The target is bacterial 5-carboxymethyl-2-hydroxymuconate Delta-isomerase.

Target sequence: MPHCIVEYTDNLGPEVGIRDLLEKVAAKFRDSDGVFPTGGIRVRAIRLTEYVIADGMADDAFVNVTAKIGPGRDPAFKKRFFSELFSVVKEHLQPVFDTRSFALSLYVEEADENGSYKENNIHARLKNRHQQL

Starting antibody Fv, with heavy (HC) and light (LC) chains each numbered sequentially: VH: DVQLQESGPSLVKPSQTLSLTCSVTGDSISSGAWSWIRKFPGNRLEYMGYVHGSGSTAYNPSLKSRISITRDTSKNQYYLDLNSVTTEDTATYYCANLIRFYWGQGTLVTVSA VL: DIVLTQSPATLSVTPGNSVSLSCRASQSIRKSLHWYQQKSHESPRLLIKFASKLASGIPSRFSGSGSGTDFTLSINSVETEDFGMYFCQQSLENPATFGGGTKLEIK

Here is the predicted structure of the unmutated complex.
């Protein structure tokens, strides 16, 4: 774990590069000094076809990013890491801000360990790959 | 003050690979999407595809089996390779950024025996 | 692919008169429609972005309107420098597509 969900409105067009944004987000989670193990990283997008923005009178767009992480991370680490993640996302989407009306947000949610159920053998695949090299 | 400039051969023989370079000044190609577009005789424009600064690509499905778009961020250049060309590939080729609306001057490439 | 149909193919006008150029999309592209001018041996020049937003450095005699499938480029009081080709382009779906163009020529 982490999960990171990128919800985006379908009026952004293909050259905004949502797939490339997902790869940048995943790379940022891998670059966490081991806080977020690689085998737990799951970044995805949801293309939105039904939405109303603001007064409903314009062709506005938005991206919302939700990060779901385990509890117990150091608060100073979380503030720095997610500020940096927001900067990565904003830099990628800056051309959208420059050319149309657009809203961007990032929310961080923490899972309750008592309500968390997991099984993941991707960690083993990654460990076996390194051991065979 | 951003400039895109196409370079490469003006004549290519059928069945060969058409290879072009776009040199970008005034902006970094390390982010954003960088495209190739061609204009056929008769003024029909065709979008070919893009490369993102990360190296990710998307292509026009009509060209997907023949096209490769790559980049070199250290040179601030991106490239078009179009395989197995025919005379129908004769066109003016443009490099462009369609989000920021940058266009190169275009280069005419003739495919002829 | 989203087809953009421009009409008329050729438009002859006396300088000082006003004209309108049409672009029709085969399906809704909302406001993701851009207008370019291209003169002989030049690259496309952006006039209007997102159906109605005037690009930087473009004279106010150019304007755009429309949403969905029907779009119009208007030129009030055509000047001799305005003669050339005009293209619409959609940016909503891959592949990006262009209209067939309207040639604006002196009457």
């Amino acid at each position: 774990m982490p999960h990171c969900i990128v919800e985006y409105t379908d009026n952004l067009g293909p050259e905004v590069g949502i797939r490339d944004l997902l790869e940048k987000v995943a790379a940022k989670f891998r670059d966490s000094d081991g806080v977020f193990p690689t085998g737990g990283i799951r970044v995805r997008a949801i293309r939105l076809t039904e939405y109303v923005i603001a007064d409903g009178m314009a062709d506005d767009a938005f991206v919302n990013v939700t990060a779901k992480i385990g509890p117990g991370r150091d608060p100073a680490f979380k503030k720095r890491f997610f500020s940096e993640l927001f900067s990565v996302v904003k830099e990628h989407l800056q051309p959208v801000f420059d050319t149309r009306s657009f809203a961007l947000s990032l929310y961080v949610e923490e899972a309750d360990e008592n309500g968390s159920y997991k099984e993941n053998n991707i960690h083993a695949r990654l460990k076996n790959r390194h051991q065979q090299l | 003050d951003v400039q895109l400039q196409e370079s490469g051969p003006s004549l290519v023989k059928p069945s060969q690979t058409l290879s072009l370079t776009c040199s970008v000044t005034g902006d970094s190609i390390s982010s954003g999407a960088w495209s190739w577009i061609r204009k056929f005789p008769g003024n029909r424009l065709e979008y070919m595809g893009y490369v993102h600064g990360s190296g990710s690509t998307a292509y026009n499905p009509s060209l997907k089996s023949r096209i490769s778009i790559t980049r070199d961020t250290s040179k601030n250049q991106y490239y078009l390779d179009l395989n197995s060309v025919t005379t129908e590939d004769t066109a003016t080729y443009y490099c462009a950024n369609l989000i920021r609306f940058y266009w190169g001057q275009g280069t005419l490439v003739t495919v002829s025996a | 692919d989203i087809v953009l149909t421009q009409s008329p193919a050729t438009l002859s006008v006396t300088p000082g008169n006003s004209v309108s150029l049409s672009c029709r999309a085969s399906q809704s592209i909302r406001k993701s429609l851009h207008w370019y001018q291209q003169k002989s041996h030049e690259s496309p020049r952006l006039l209007i972005k997102f159906a109605s937003k005037l690009a930087s450095g473009i004279p106010s005699r150019f304007s755009g309107s429309g949403s969905g499938t029907d779009f119009t480029l208007s030129i009030n009081s055509v000047e001799t420098e305005d003669f050339g080709m005009y293209f619409c382009q959609q940016s909503l779906e891959n592949p990006a597509t262009f209209g067939g163009g309207t040639k604006l020529e002196i009457k």

All the structures and binding effects described here are computed, and none has been measured.

The first candidate combines HC H52N with LC L92K, and predicted binding is improved. In CDR-H2, asparagine keeps the histidine's hydrogen bond to target D20 but gives up its packing against D20 and H92. In CDR-L3, the leucine rests on target N11, whereas lysine lies against target D10 and forms a salt bridge with it. Lysine also comes near the like-charged target R47, but LC E93 now pairs with that arginine. The new charge pairs plausibly account for the gain, although the two mutations are not separated here. This becomes the current lead.

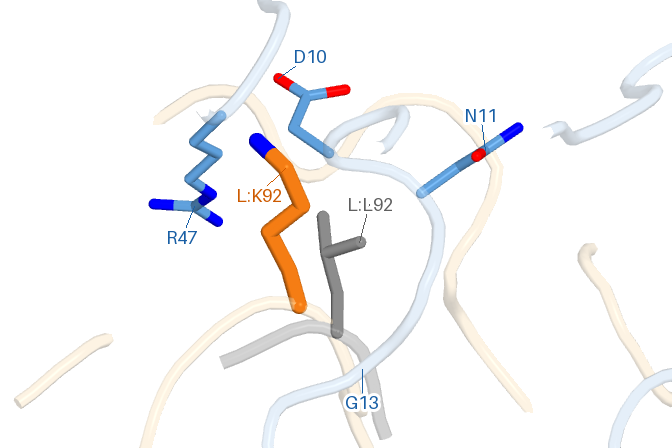
LC L92K beside target D10, N11, G13 and R47, with the old side chain gray, the new one orange and target residues blue. These views use one predicted model apiece and draw its polar contacts as dashes; only those that persist from model to model count as bonds in the text.

HC G32N, in CDR-H1, is predicted to be harmful. The glycine only grazes target P95, and asparagine packs against it, but HC I99 loses its contact with target V16. Adding a side chain may disturb the neighboring loops more than it helps, so glycine stays.

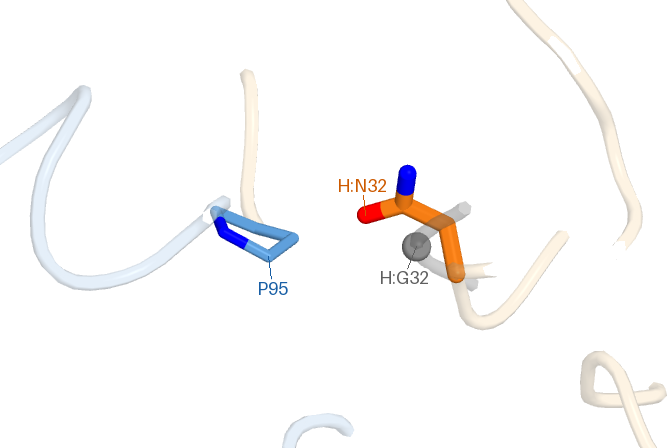
HC G32N next to target P95.

With HC I29V and LC K92L, predicted binding is reduced. Neither residue at HC 29, in CDR-H1, makes steady contact with the target. The restored leucine returns to target N11, and the salt bridges to target D10 and R47 both disappear. HC S56 also loses its hydrogen bond to target D20, amid some gains and losses of packing. This fits a useful role for the lysine, though the valine could contribute indirectly. Neither mutation is kept.

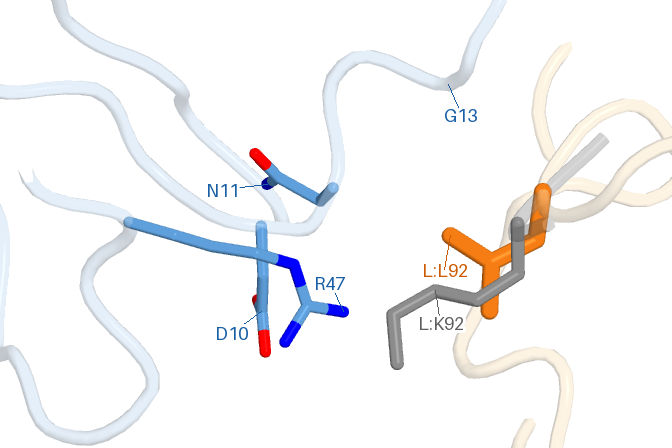
LC K92L among target D10, N11, G13 and R47.

HC Y50F leaves predicted binding essentially unchanged. This CDR-H2 tyrosine lies against target E15, and phenylalanine covers both E15 and P14. The ring seems to matter more than its hydroxyl in this setting. The current lead retains tyrosine.

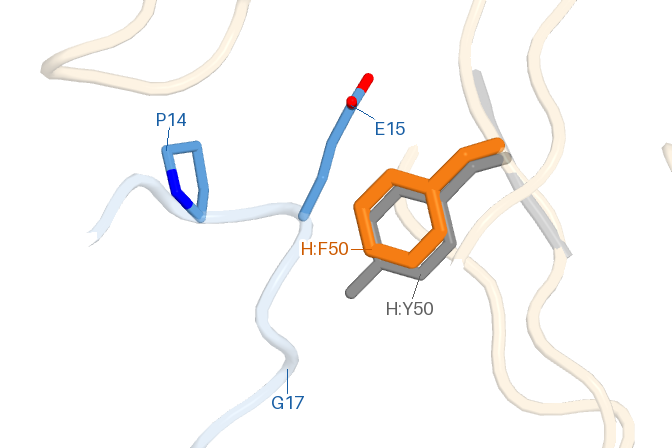
HC Y50F with target P14, E15 and G17.

Farther along CDR-H2, HC S56Y is predicted to be helpful. Serine touches target D20 and hydrogen bonds to it; tyrosine gives up that bond and lies across both R19 and D20 on the target helix. LC K92 also gains a backbone hydrogen bond to target R47. A broad ring against the long arginine side chain probably offers more than the small polar contact did. The tyrosine is carried forward.

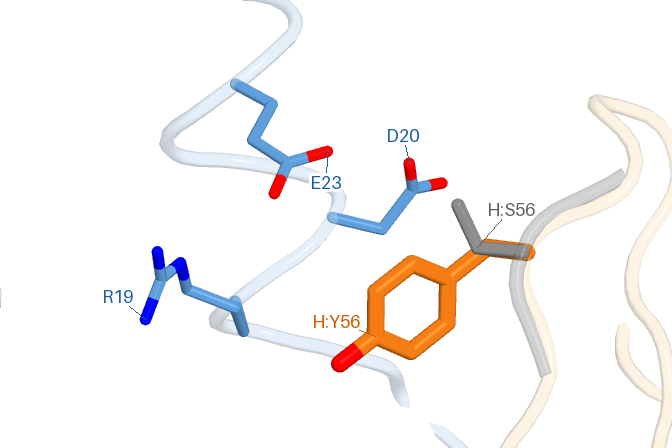
HC S56Y alongside target R19, D20 and E23.

Pairing HC S54N with LC S91G sharply reduces predicted binding. HC 54, in CDR-H2, hydrogen bonds to target D20 as either residue, and LC 91, in CDR-L3, only brushes target G13 and P14 before and after. The contacts do not explain the loss, and the pair is dropped.

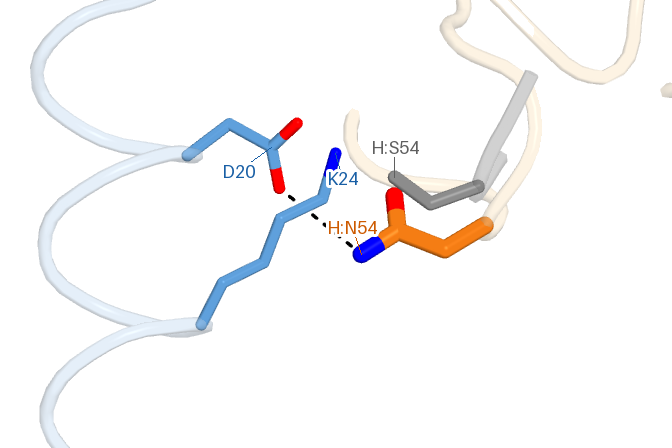
HC S54N near target D20 and K24.

HC S35D/S54Y is predicted to be very harmful. In the current lead, HC S35 in CDR-H1 hydrogen bonds to target E15, and HC S54 to target D20. The candidate cannot be placed reliably on the target, so its contacts are unknown. Aspartate would face another carboxylate and tyrosine might crowd its site, but this pair alone cannot apportion the damage. Both serines remain.

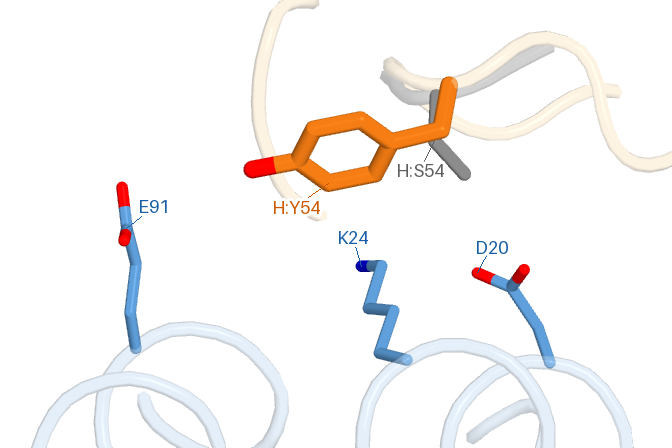
HC S54Y, superimposed on the earlier design's pose, with target D20, K24 and E91.

Predicted binding is greatly reduced by HC N52W. Tryptophan spreads over target V16, G17, D20 and H92 but lacks the asparagine's hydrogen bond to D20. HC Y50 gains packing and a hydrogen bond at target P14, while HC Y47 and I99 both stop packing against target E15. The rigid bulk may unsettle the fit around that glutamate, on top of costing a polar partner for target D20. The current lead stands.

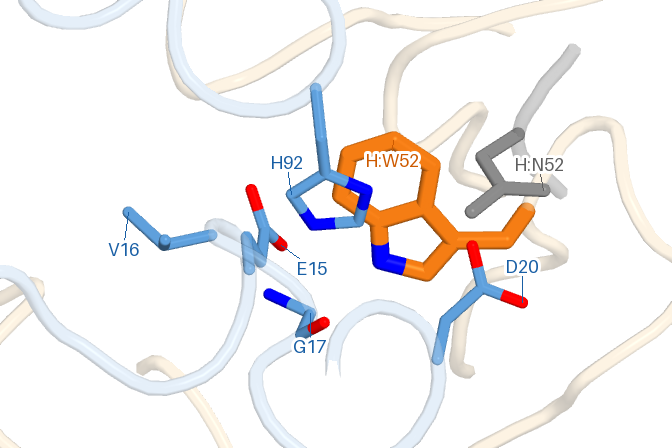
HC N52W amid target E15, V16, G17, D20 and H92.

At the same position, HC N52R improves predicted binding. Where asparagine offers a hydrogen bond to target D20, arginine makes a salt bridge. It also hydrogen bonds to target H92 and the backbone of E15 and V16, and packs against G17, D20 and H92. HC Y50 gains a hydrogen bond to the target P14 backbone as well. Size alone is thus unlikely to be tryptophan's problem: a flexible, positive donor seems to suit these acceptors, even with target K24 nearby. Arginine joins the current lead.

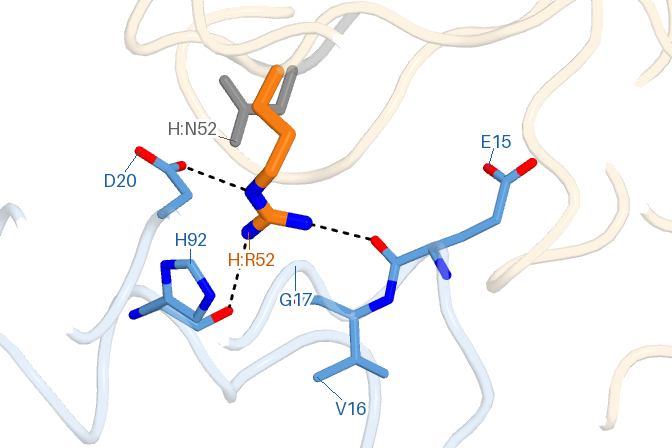
HC N52R amid target E15, V16, G17, D20 and H92.

HC Y56K is predicted to be strongly harmful. It removes the ring that lies on target R19 and D20, and no dependable bound arrangement emerges. Lysine could in principle pair with the aspartate, but it would also bring positive charge near target R19 and HC R52. Lost packing and repulsion are both plausible causes, and tyrosine is retained.

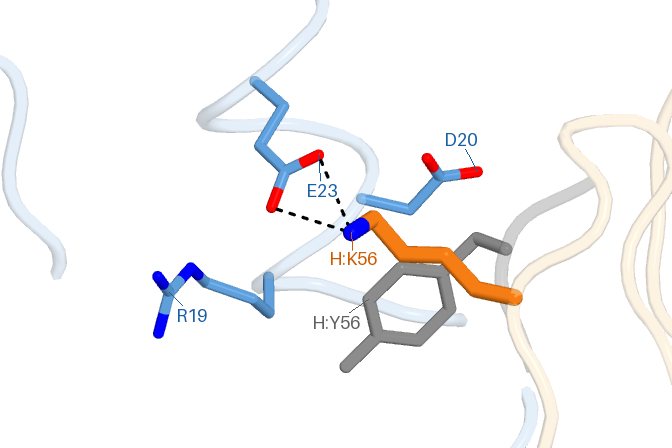
HC Y56K with target R19, D20 and E23.

With HC S35D alone, predicted binding is severely reduced. The serine that hydrogen bonds to target E15 is gone, and again the complex cannot be modelled with confidence. Aspartate is therefore damaging without HC S54Y, most likely because it repels the glutamate; the effect of that tyrosine alone remains unknown. Serine stays.

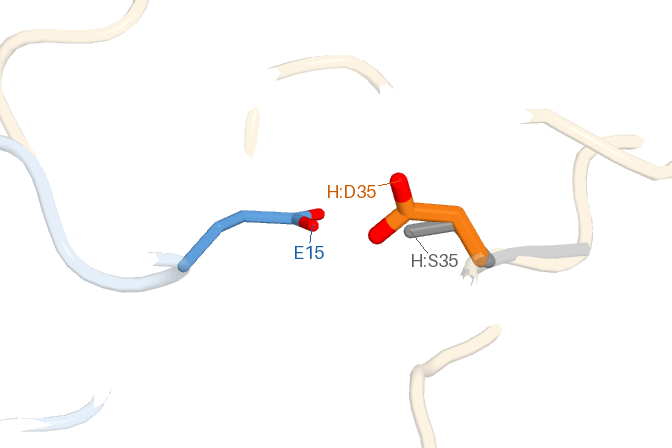
HC S35D, superimposed on the earlier design's pose, beside target E15.

The candidate carrying HC Y56S and LC K92R shows much reduced predicted binding. Serine scarcely reaches target D20 and leaves R19 uncovered. Arginine preserves the salt bridge to target D10 and bonds to its backbone, but loses the lysine's packing there and the backbone hydrogen bond to target R47. LC R30 also stops packing against target D10 and Y51, and HC Y50 loses its bond to target P14. Removing the ring probably costs something, given its earlier benefit, while the arginine's share is unresolved. Neither is adopted.

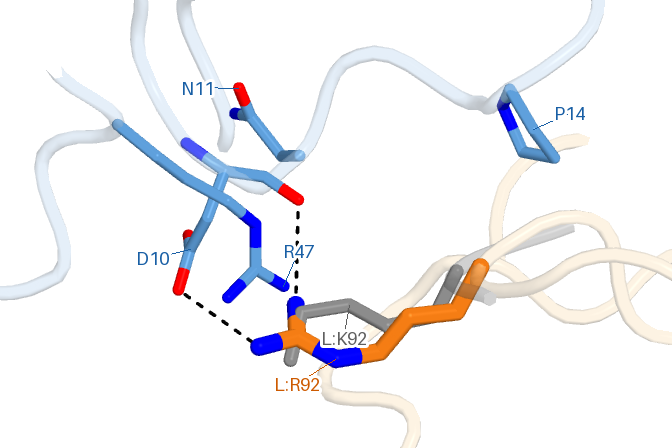
LC K92R among target D10, N11, P14 and R47.

Together, HC Y50F and LC K31H are predicted to be helpful. Phenylalanine exchanges the tyrosine's hydrogen bond to the target P14 backbone for packing against that proline, and stays on target E15. In CDR-L1, histidine rests against target D59 just as lysine does. HC Y50F alone was predicted to be harmless, which might point to the histidine, but its neighbors at HC 52 and 56 have since changed. Neither mutation can take sole credit, and both enter the current lead.

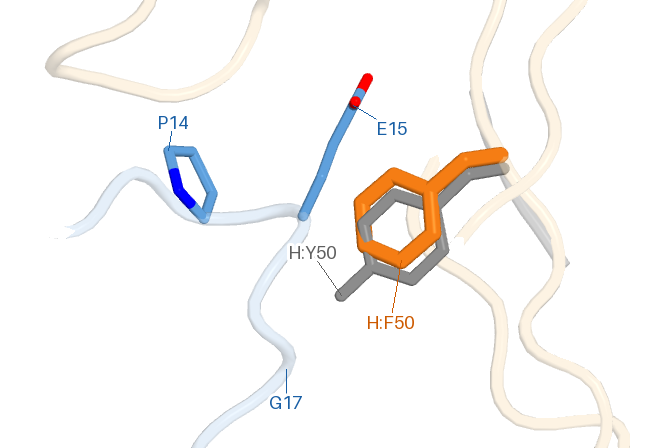
HC Y50F beside target P14, E15 and G17.

HC F50N with LC F50Y greatly reduces predicted binding. The asparagine hydrogen bonds to target E15 but forfeits the ring's packing on P14 and E15. Nearby, HC R52 no longer packs against target H92, though it also moves clear of K24, and HC Y56 loses target R19. In CDR-L2, either ring at LC 50 lies against target R100. The contact changes suggest the missing HC ring as the cause, without isolating it, and the candidate is set aside.

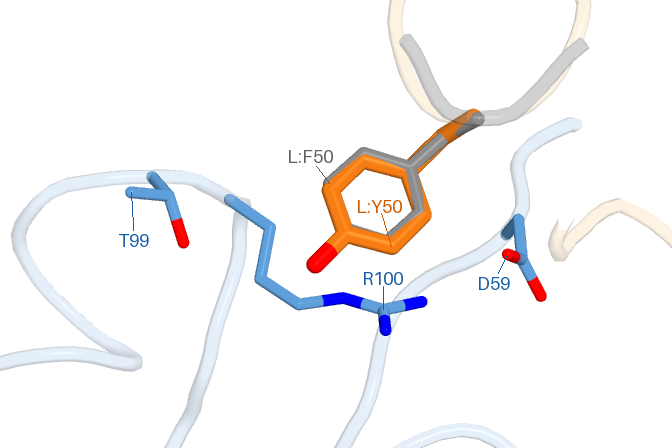
LC F50Y near target D59, T99 and R100.

The best design overall carries HC Y50F/H52R/S56Y and LC K31H/L92K. Its predicted binding is greatly improved over the start, and its interface is modelled with confidence.

Final sequence: VH: DVQLQESGPSLVKPSQTLSLTCSVTGDSISSGAWSWIRKFPGNRLEYMGFVRGSGYTAYNPSLKSRISITRDTSKNQYYLDLNSVTTEDTATYYCANLIRFYWGQGTLVTVSA VL: DIVLTQSPATLSVTPGNSVSLSCRASQSIRHSLHWYQQKSHESPRLLIKFASKLASGIPSRFSGSGSGTDFTLSINSVETEDFGMYFCQQSKENPATFGGGTKLEIK

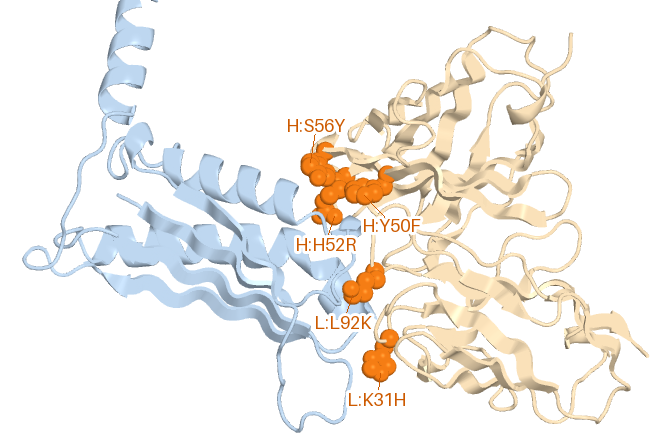
The whole final complex, with the target pale blue, the binder pale orange and side chains that differ from the start as orange spheres.

The predictions favor a binder built around the target's stretch from P14 to D20. Target E15 takes neutral hydrogen bond donors at HC S35 and Y47, with packing from HC A33, I99 and an aromatic ring at HC 50. Around target D20, the preferred set is arginine at HC 52, serine at HC 54 and a tyrosine at HC 56 that also covers target R19. Charge pairs extend the interface: LC K92 and R30 meet target D10, LC E93 meets target R47, and HC R100 meets target D98, although of these binder positions only LC 92 was varied.

The predictions disfavor an acid at HC 35, tryptophan at HC 52, lysine at HC 56 and asparagine at HC 32. Paired mutations also caution, less directly, against losing the ring at HC 50, the lysine at LC 92 or the serines at HC 54 and LC 91. Added bulk appears to help when its chemistry matches the local surface and it preserves the fit around target E15.